# A nanobody against the helical face of a DUF2524 protein

The site on this DUF2524 family protein from Bacillales poses a problem of mixed chemistry. Its largely helical surface places aromatic and small nonpolar side chains among carboxylates, amides and a histidine. A binder has to cover the nonpolar groups while giving their polar neighbors either hydrogen-bond partners or access to water.

Target sequence: MATRQSVDHFLEQCEGALHFAEFEFNEASRQEHYDDEQFQNSQRYIEEALTDMEQLYASSNDQQREMLSRMKQQLNQLKNEMILLQH

Starting nanobody sequence: QLQLVESGGGLVQAGGSLRLSCTASGFTYEMGWFRQGPGKEREFVASISATGGSTYYADSVKGRFTISRDNAKNTLYLQMNSLKSEDTAVYYCATARHLLGDRDDEGDYSYWGKGTRVTVSS

Modelled complex:
Amino acid sequence: MATRQSVDHFLEQCEGALHFAEFEFNEASRQEHYDDEQFQNSQRYIEEALTDMEQLYASSNDQQREMLSRMKQQLNQLKNEMILLQH
Amino acid sequence: QLQLVESGGGLVQAGGSLRLSCTASGFTYEMGWFRQGPGKEREFVASISATGGSTYYADSVKGRFTISRDNAKNTLYLQMNSLKSEDTAVYYCATARHLLGDRDDEGDYSYWGKGTRVTVSS
């Protein structure tokens, strides 16, 4: 098992979820092509990434943890923006 | 729910090229191609991360096959060059269920297409 490759691969998956959620957030903000199911899916994908990140964080070295922390900040920021948009 | 539909299979002469496509009905994390030849077990071919930034290939196809994805179209591609008779198989598109797991283990892929047949004639 290649732990370094696992962290890099995981971050690629997180970035995918982030980009999808950014797209859905922008669509919802404009109310153009808005899809309530896809918006909720994007929120679920962000939560899955944050949850799985905790498992990987525990087994990561300091450099890997720094990369994970930066992604965590991005995911949490968008998560909060999406919650605010719903209110 | 999430649906994957492969296309692009067919009959091709050895040394030829073929491009497979797989369209997903929504967002997908890592996607992969698997294949099952006559009388053989299904085997890993290639996988690509959610963004397309990281790829992984089985040794038997390295240098001949290229995996790619277009997330705007929710479509996965497999460009197959320098085809050999050994590449004859039903090719399956699949997507990972979780963010963690082995890229080449079919058990870590939860959603599968019906497959598209590729026949390489000599």

All structures here are modeled, and every effect on binding is a prediction drawn from them, not a measurement. Each mutant is compared with the parent, meaning the best design up to that point. Numbering runs sequentially along each chain and follows no antibody scheme.

## Binder loops along the helical surface

L100G removes the side chain of binder Leu100, a CDR3 residue that rests against target Phe10 and Asp52. Compared with the parent, the edit is predicted to reduce affinity sharply. The mutant has no reliably modeled binding position. Glycine probably both gives up nonpolar contact and loosens the loop, and Leu100 stays.

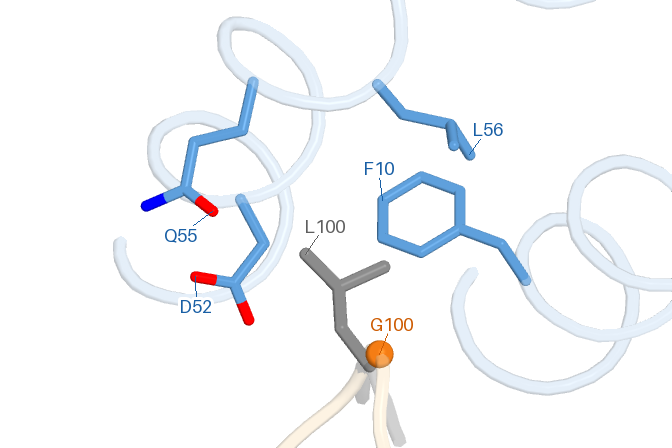
L100G laid onto the parent's pose, with the old side chain in gray, the new residue in orange and target Phe10, Asp52, Gln55 and Leu56 in blue. Dashes in these pictures mark polar contacts in a single prediction; the text counts only contacts that most of the models share.

E30A shortens binder Glu30 in CDR1, which lies against target His9 and forms a hydrogen bond with it. In terms of predicted binding, this is a large step backward. The model cannot place the mutant on the target with confidence, suggesting that the carboxylate helps to anchor the nanobody.

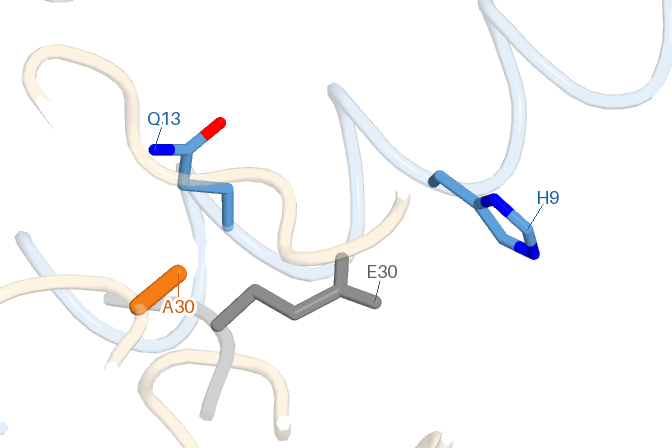
E30A beside target His9 and Gln13.

T51S takes a methyl group from binder Thr51 in CDR2, which hydrogen-bonds to target Glu12 and touches Glu15. For this mutant, binding probably persists about unchanged. Ser51 concentrates on target Glu12, packing against it and bonding to both its backbone and its side chain. The retained hydroxyl may be why the exchange is tolerated. The parent keeps threonine.

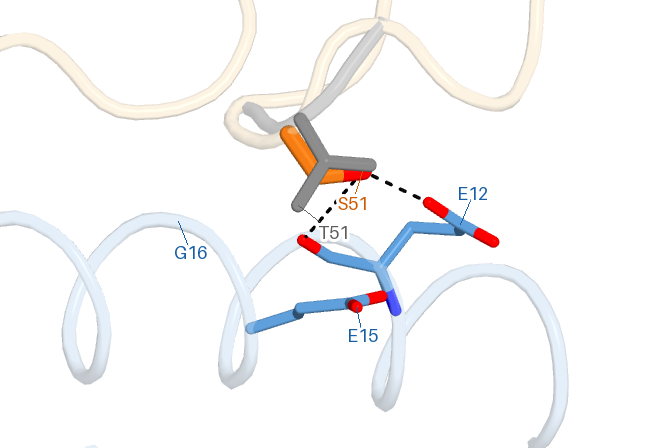
T51S with target Glu12, Glu15 and Gly16.

## The flanks of CDR3

H98S replaces binder His98, which has no stable contact with the target. The edit is predicted to preserve affinity at about the parent's level. Ser98 only grazes target Asp52, while binder Phe27 and Leu99 gain backbone hydrogen bonds to target Tyr45 and Asp52, respectively. Neither side chain at position 98 appears to contribute much, and the edit is not carried forward.

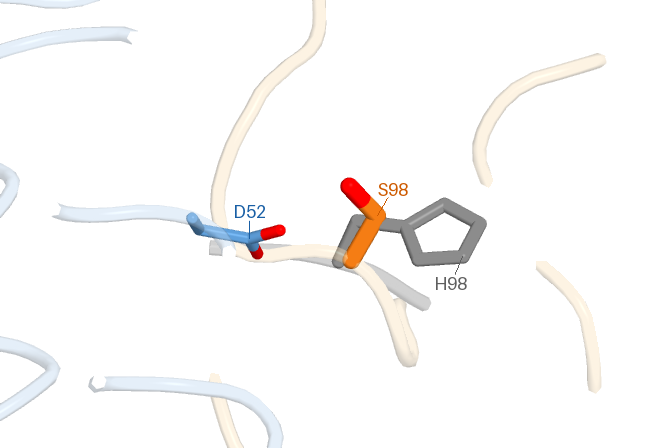
H98S near target Asp52.

D108Y puts an aromatic ring in place of binder Asp108, which also lacks a steady partner. In terms of computed binding, this is an improvement over the parent. Tyr108 hydrogen-bonds to target Gln13, and binder Leu99 extends its packing to target Cys14 and Glu48. Tyrosine probably spans a gap that aspartate cannot, and shedding a negative charge near an acidic surface may also help. This mutant becomes the parent.

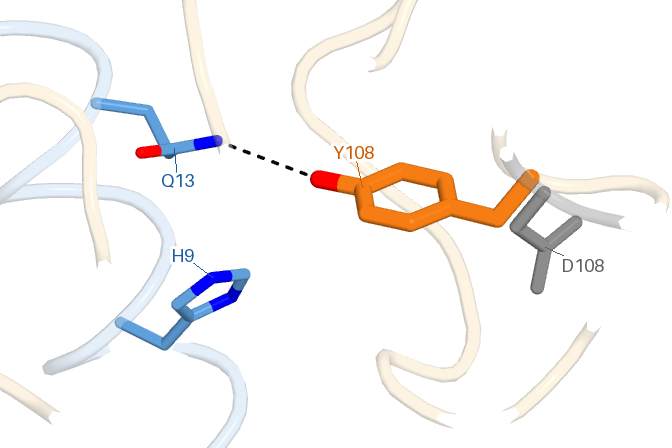
D108Y with target His9 and Gln13.

R103K keeps the positive charge of binder Arg103, which leans on target His9 and hydrogen-bonds to it. For this mutant, binding probably deteriorates. Lys103 makes no lasting contact, binder Ser54 replaces Thr51 in bonding to target Glu12, and binder Leu99 loses its contact with target Glu48. Charge alone seems insufficient here, but these shifts do not single out a cause. The parent is unchanged.

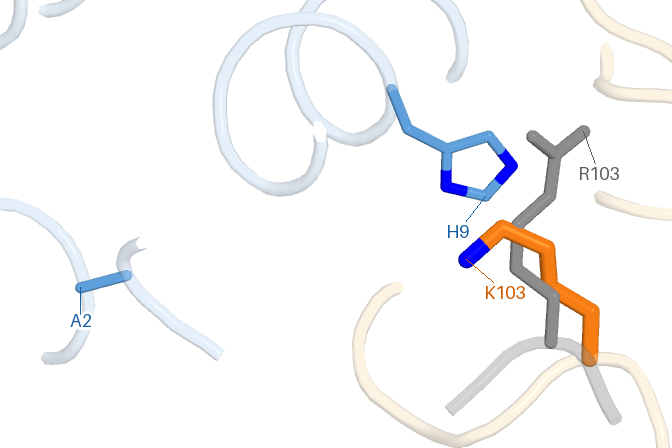
R103K with target Ala2 and His9.

## The nonpolar patches and their rim

F27Y adds a hydroxyl to binder Phe27, whose ring lies over target Gly16, Ala17, Phe20 and Tyr45. Relative to the parent, the edit is predicted to reduce affinity greatly. No dependable arrangement of the complex emerges. The mostly nonpolar recess may have neither room nor a partner for the hydroxyl, and phenylalanine is retained.

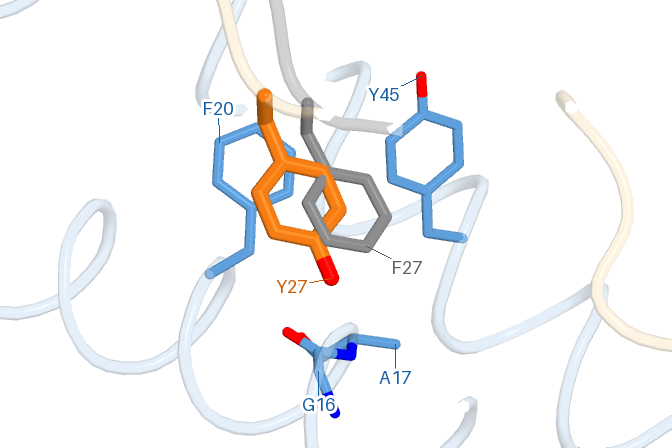
F27Y among target Gly16, Ala17, Phe20 and Tyr45.

L99V shortens binder Leu99, which contacts target Phe10, Gln13, Cys14, Glu48 and Ala49 and makes a backbone hydrogen bond to Asp52. In modeled binding, this is a step backward. Val99 no longer reaches target Cys14 or Glu48, and its backbone bonds to target Gln5 instead. Binder Tyr29 picks up target Ala17, apparently without making up for the shallower packing. Leu99 stays.

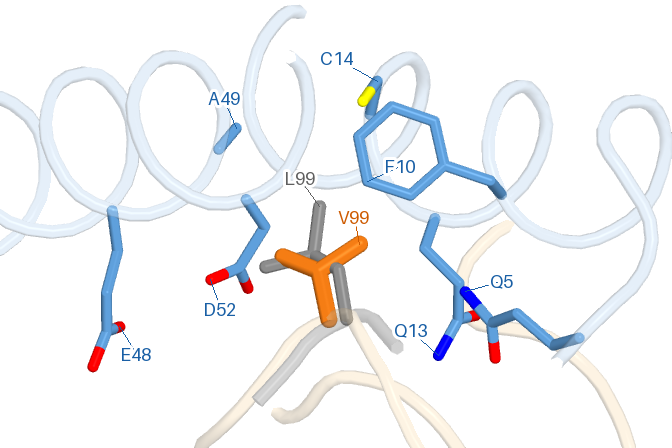
L99V with target Gln5, Phe10, Gln13, Cys14, Glu48, Ala49 and Asp52.

R103Y exchanges binder Arg103, with its packing and hydrogen bond at target His9, for a neutral aromatic residue. For this mutant, binding probably improves. Tyr103 itself holds no steady contact, but binder Glu30 gains a hydrogen bond to target Gln13, and binder Tyr56 settles against target His9. Binder Ser54 also takes over from Thr51 in bonding to target Glu12. Because lysine causes that same switch, the benefit more plausibly comes indirectly through Glu30 and Tyr56. R103Y joins D108Y in the parent.

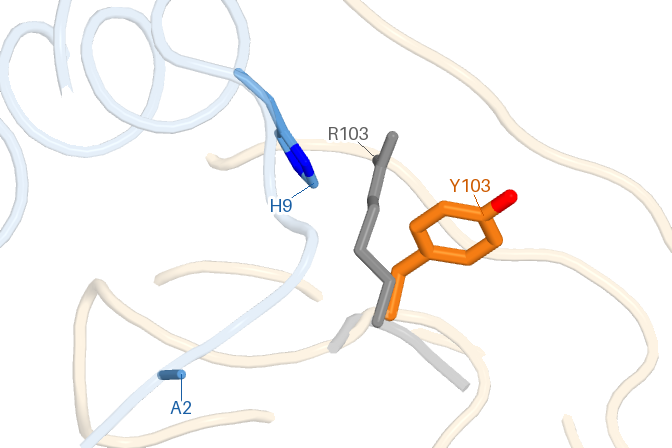
R103Y with target Ala2 and His9.

A50K puts a long, charged side chain on binder Ala50, which touches target Gln13 and bonds to it through the backbone. The edit is predicted to lower affinity relative to the parent. Lys50 keeps those contacts and adds target Gly16, but binder Phe27 loses target Ala17. Binder Thr51 regains its bond to target Glu12 while leaving Glu15. The extra bulk may displace neighboring contacts, and the edit is dropped.

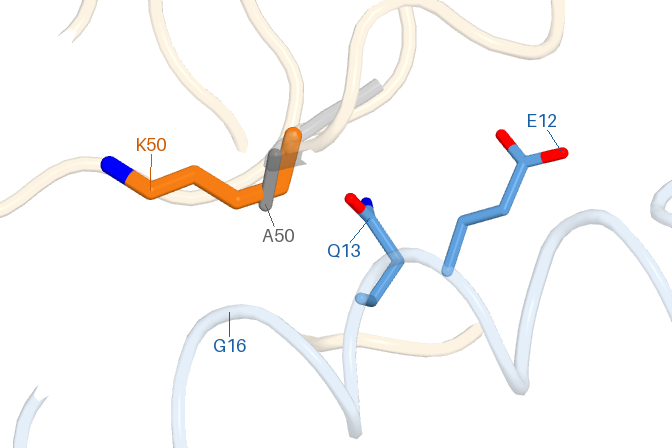
A50K beside target Glu12, Gln13 and Gly16.

L99H substitutes a polar ring for binder Leu99, which in this parent packs among target Phe10, Gln13, Cys14, Glu48 and Ala49, with its backbone bonded to Gln5. In terms of predicted binding, this is a major setback. His99 merely brushes target Asp52, and binder Leu100 loses target Leu56, although binder Tyr29 gains target Tyr45. Histidine probably suits the pocket in neither shape nor polarity, and leucine remains.

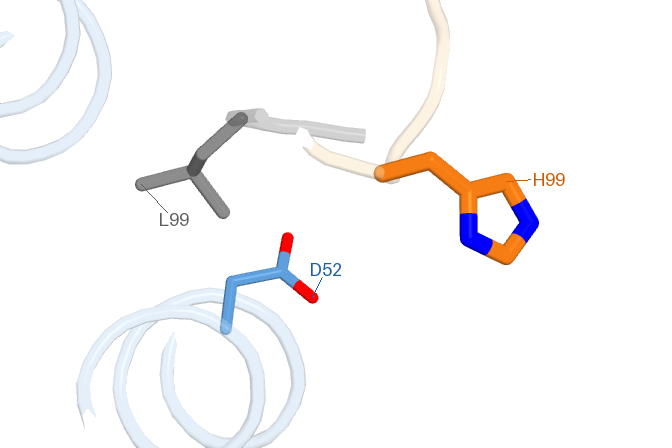
L99H near target Asp52, with the parent laid onto the mutant's pose.

G101A adds a methyl group to binder Gly101, which only skims target Thr3 and Gln5. For this mutant, binding probably deteriorates severely. Ala101 still lightly touches target Gln5, and binder Tyr29 gains contact with target Tyr45. These contacts do not explain so large a loss, though the loop may need a backbone conformation that favors glycine. Gly101 is kept.

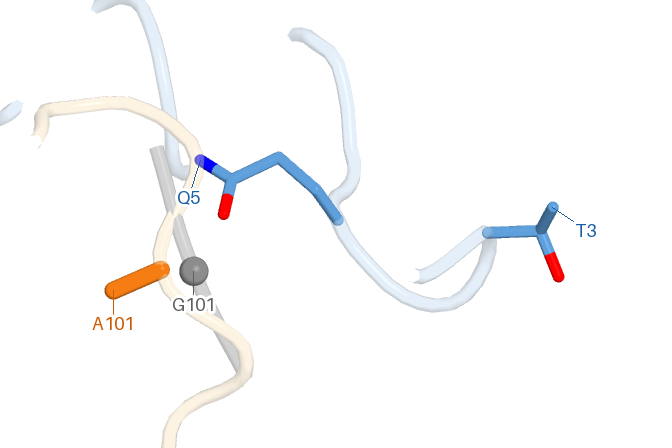
G101A near target Thr3 and Gln5.

## The polar face at target His9, Glu12 and Gln13

E30Q neutralizes binder Glu30, now hydrogen-bonded to both target His9 and Gln13, while nearly preserving its shape. Compared with the parent, the edit is predicted to reduce affinity steeply. Gln30 keeps both partners and also packs against target His9, so lost contacts are not the explanation. Together with E30A, the result suggests that the negative charge itself matters, perhaps by strengthening the interaction with the histidine. Glutamate stays.

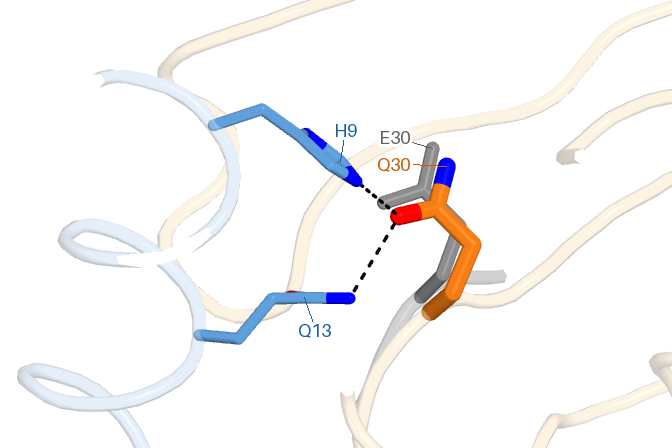
E30Q beside target His9 and Gln13.

A50H places a ring at binder Ala50, where the parent has close packing and a backbone hydrogen bond to target Gln13. In computed binding, this is a step down from the parent. His50 retains both interactions and reaches target Gly16, while binder Ser54 gains contact with target His9. As with lysine, the added contact may reflect crowding against the helix, and alanine is retained.

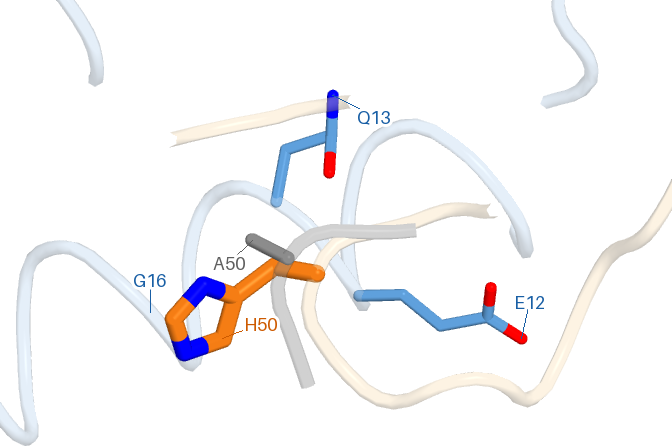
A50H beside target Glu12, Gln13 and Gly16.

S54N enlarges binder Ser54, which hydrogen-bonds to target Glu12 through both backbone and side chain. For this mutant, binding probably weakens. Asn54 gives up those bonds and lies against target His9, while binder Thr51 recovers its bond to target Glu12. The short hydroxyl side chain seems better placed to meet that carboxylate, and Ser54 remains.

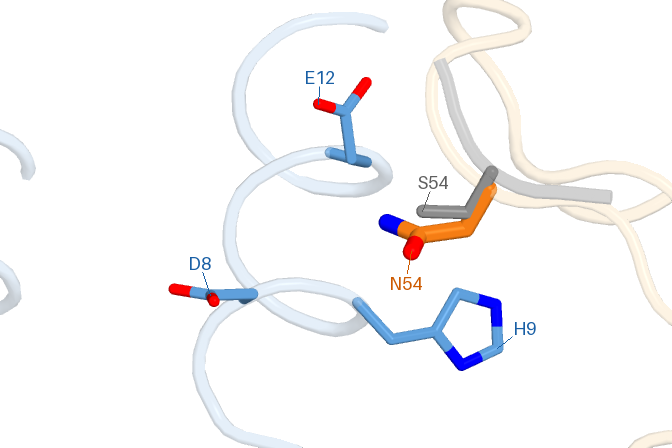
S54N with target Asp8, His9 and Glu12.

## CDR3 around target Phe10

L100I moves the branch point of binder Leu100, which in this parent contacts target Phe10, Asp52, Gln55 and Leu56. The edit is predicted to enhance affinity over the parent. Ile100 keeps all of these partners and adds target Met1. Branching nearer the backbone may steady the loop and extend its nonpolar contact, the reverse of glycine's likely effect. L100I is carried into the parent.

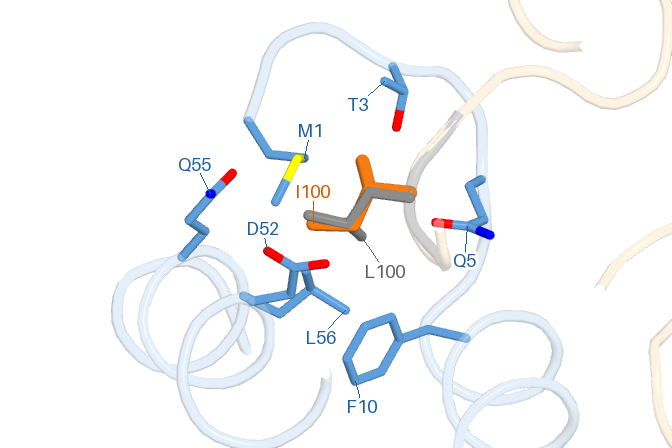
L100I with target Met1, Thr3, Gln5, Phe10, Asp52, Gln55 and Leu56.

L99I makes the same exchange at binder Leu99, still seated among target Phe10, Gln13, Cys14, Glu48 and Ala49. In terms of predicted binding, this is a step backward. Ile99 preserves the backbone bond to target Gln5 but, like valine, loses Cys14 and Glu48. Binder Tyr29 gains target Tyr45. This pocket appears to favor a nonpolar side chain that branches farther from the backbone, and Leu99 is kept.

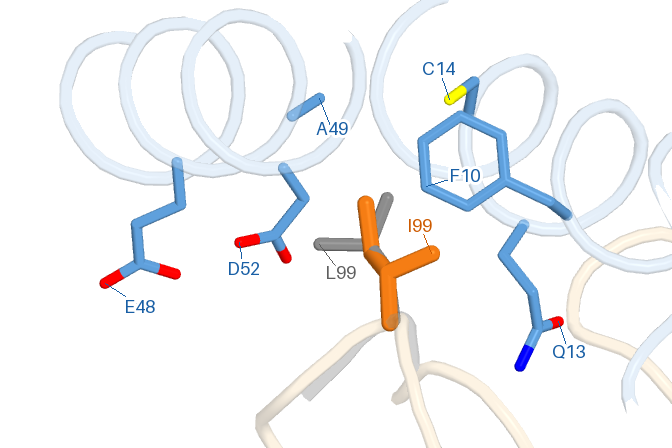
L99I with target Phe10, Gln13, Cys14, Glu48, Ala49 and Asp52.

## The whole interface

The best design of the series carries L100I, R103Y and D108Y. It is predicted to bind far better than the starting nanobody, and its interface is modeled with confidence.

Its sequence: QLQLVESGGGLVQAGGSLRLSCTASGFTYEMGWFRQGPGKEREFVASISATGGSTYYADSVKGRFTISRDNAKNTLYLQMNSLKSEDTAVYYCATARHLIGDYDDEGYYSYWGKGTRVTVSS

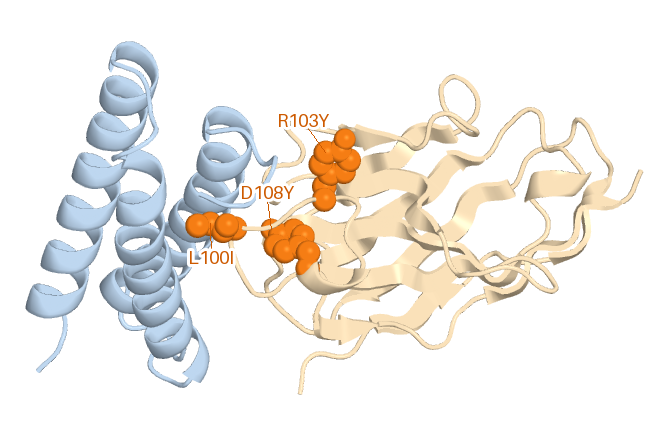
The whole complex, with the target in pale blue, the binder in pale orange and the side chains introduced by L100I, R103Y and D108Y as orange spheres.

The predictions favor a binder with closely fitted nonpolar side chains at positions 27, 99 and 100. Phenylalanine at 27 covers target Gly16, Ala17, Phe20 and Tyr45. Leucine at 99 reaches from target Phe10 to Cys14 and Glu48, and isoleucine at 100 contacts target Met1, Phe10 and Leu56.

Around this core, they favor matched polar groups on the binder: a carboxylate at 30 for target His9 and Gln13, a tyrosine at 108 for target Gln13, and a serine at 54 for target Glu12. Binder Asp102 and Asp104 engage target Arg4, the latter through a salt bridge, although no edit tests them. Tyrosine is preferred at binder position 103, apparently for its effect on other contacts, while positions 51 and 98 tolerate serine.

The changes to avoid in the binder, according to the predictions, are a hydroxyl on the ring at 27, loss of charge at 30, added bulk at 50, 54 or 101, a polar or beta-branched residue at 99, glycine at 100 and lysine at 103.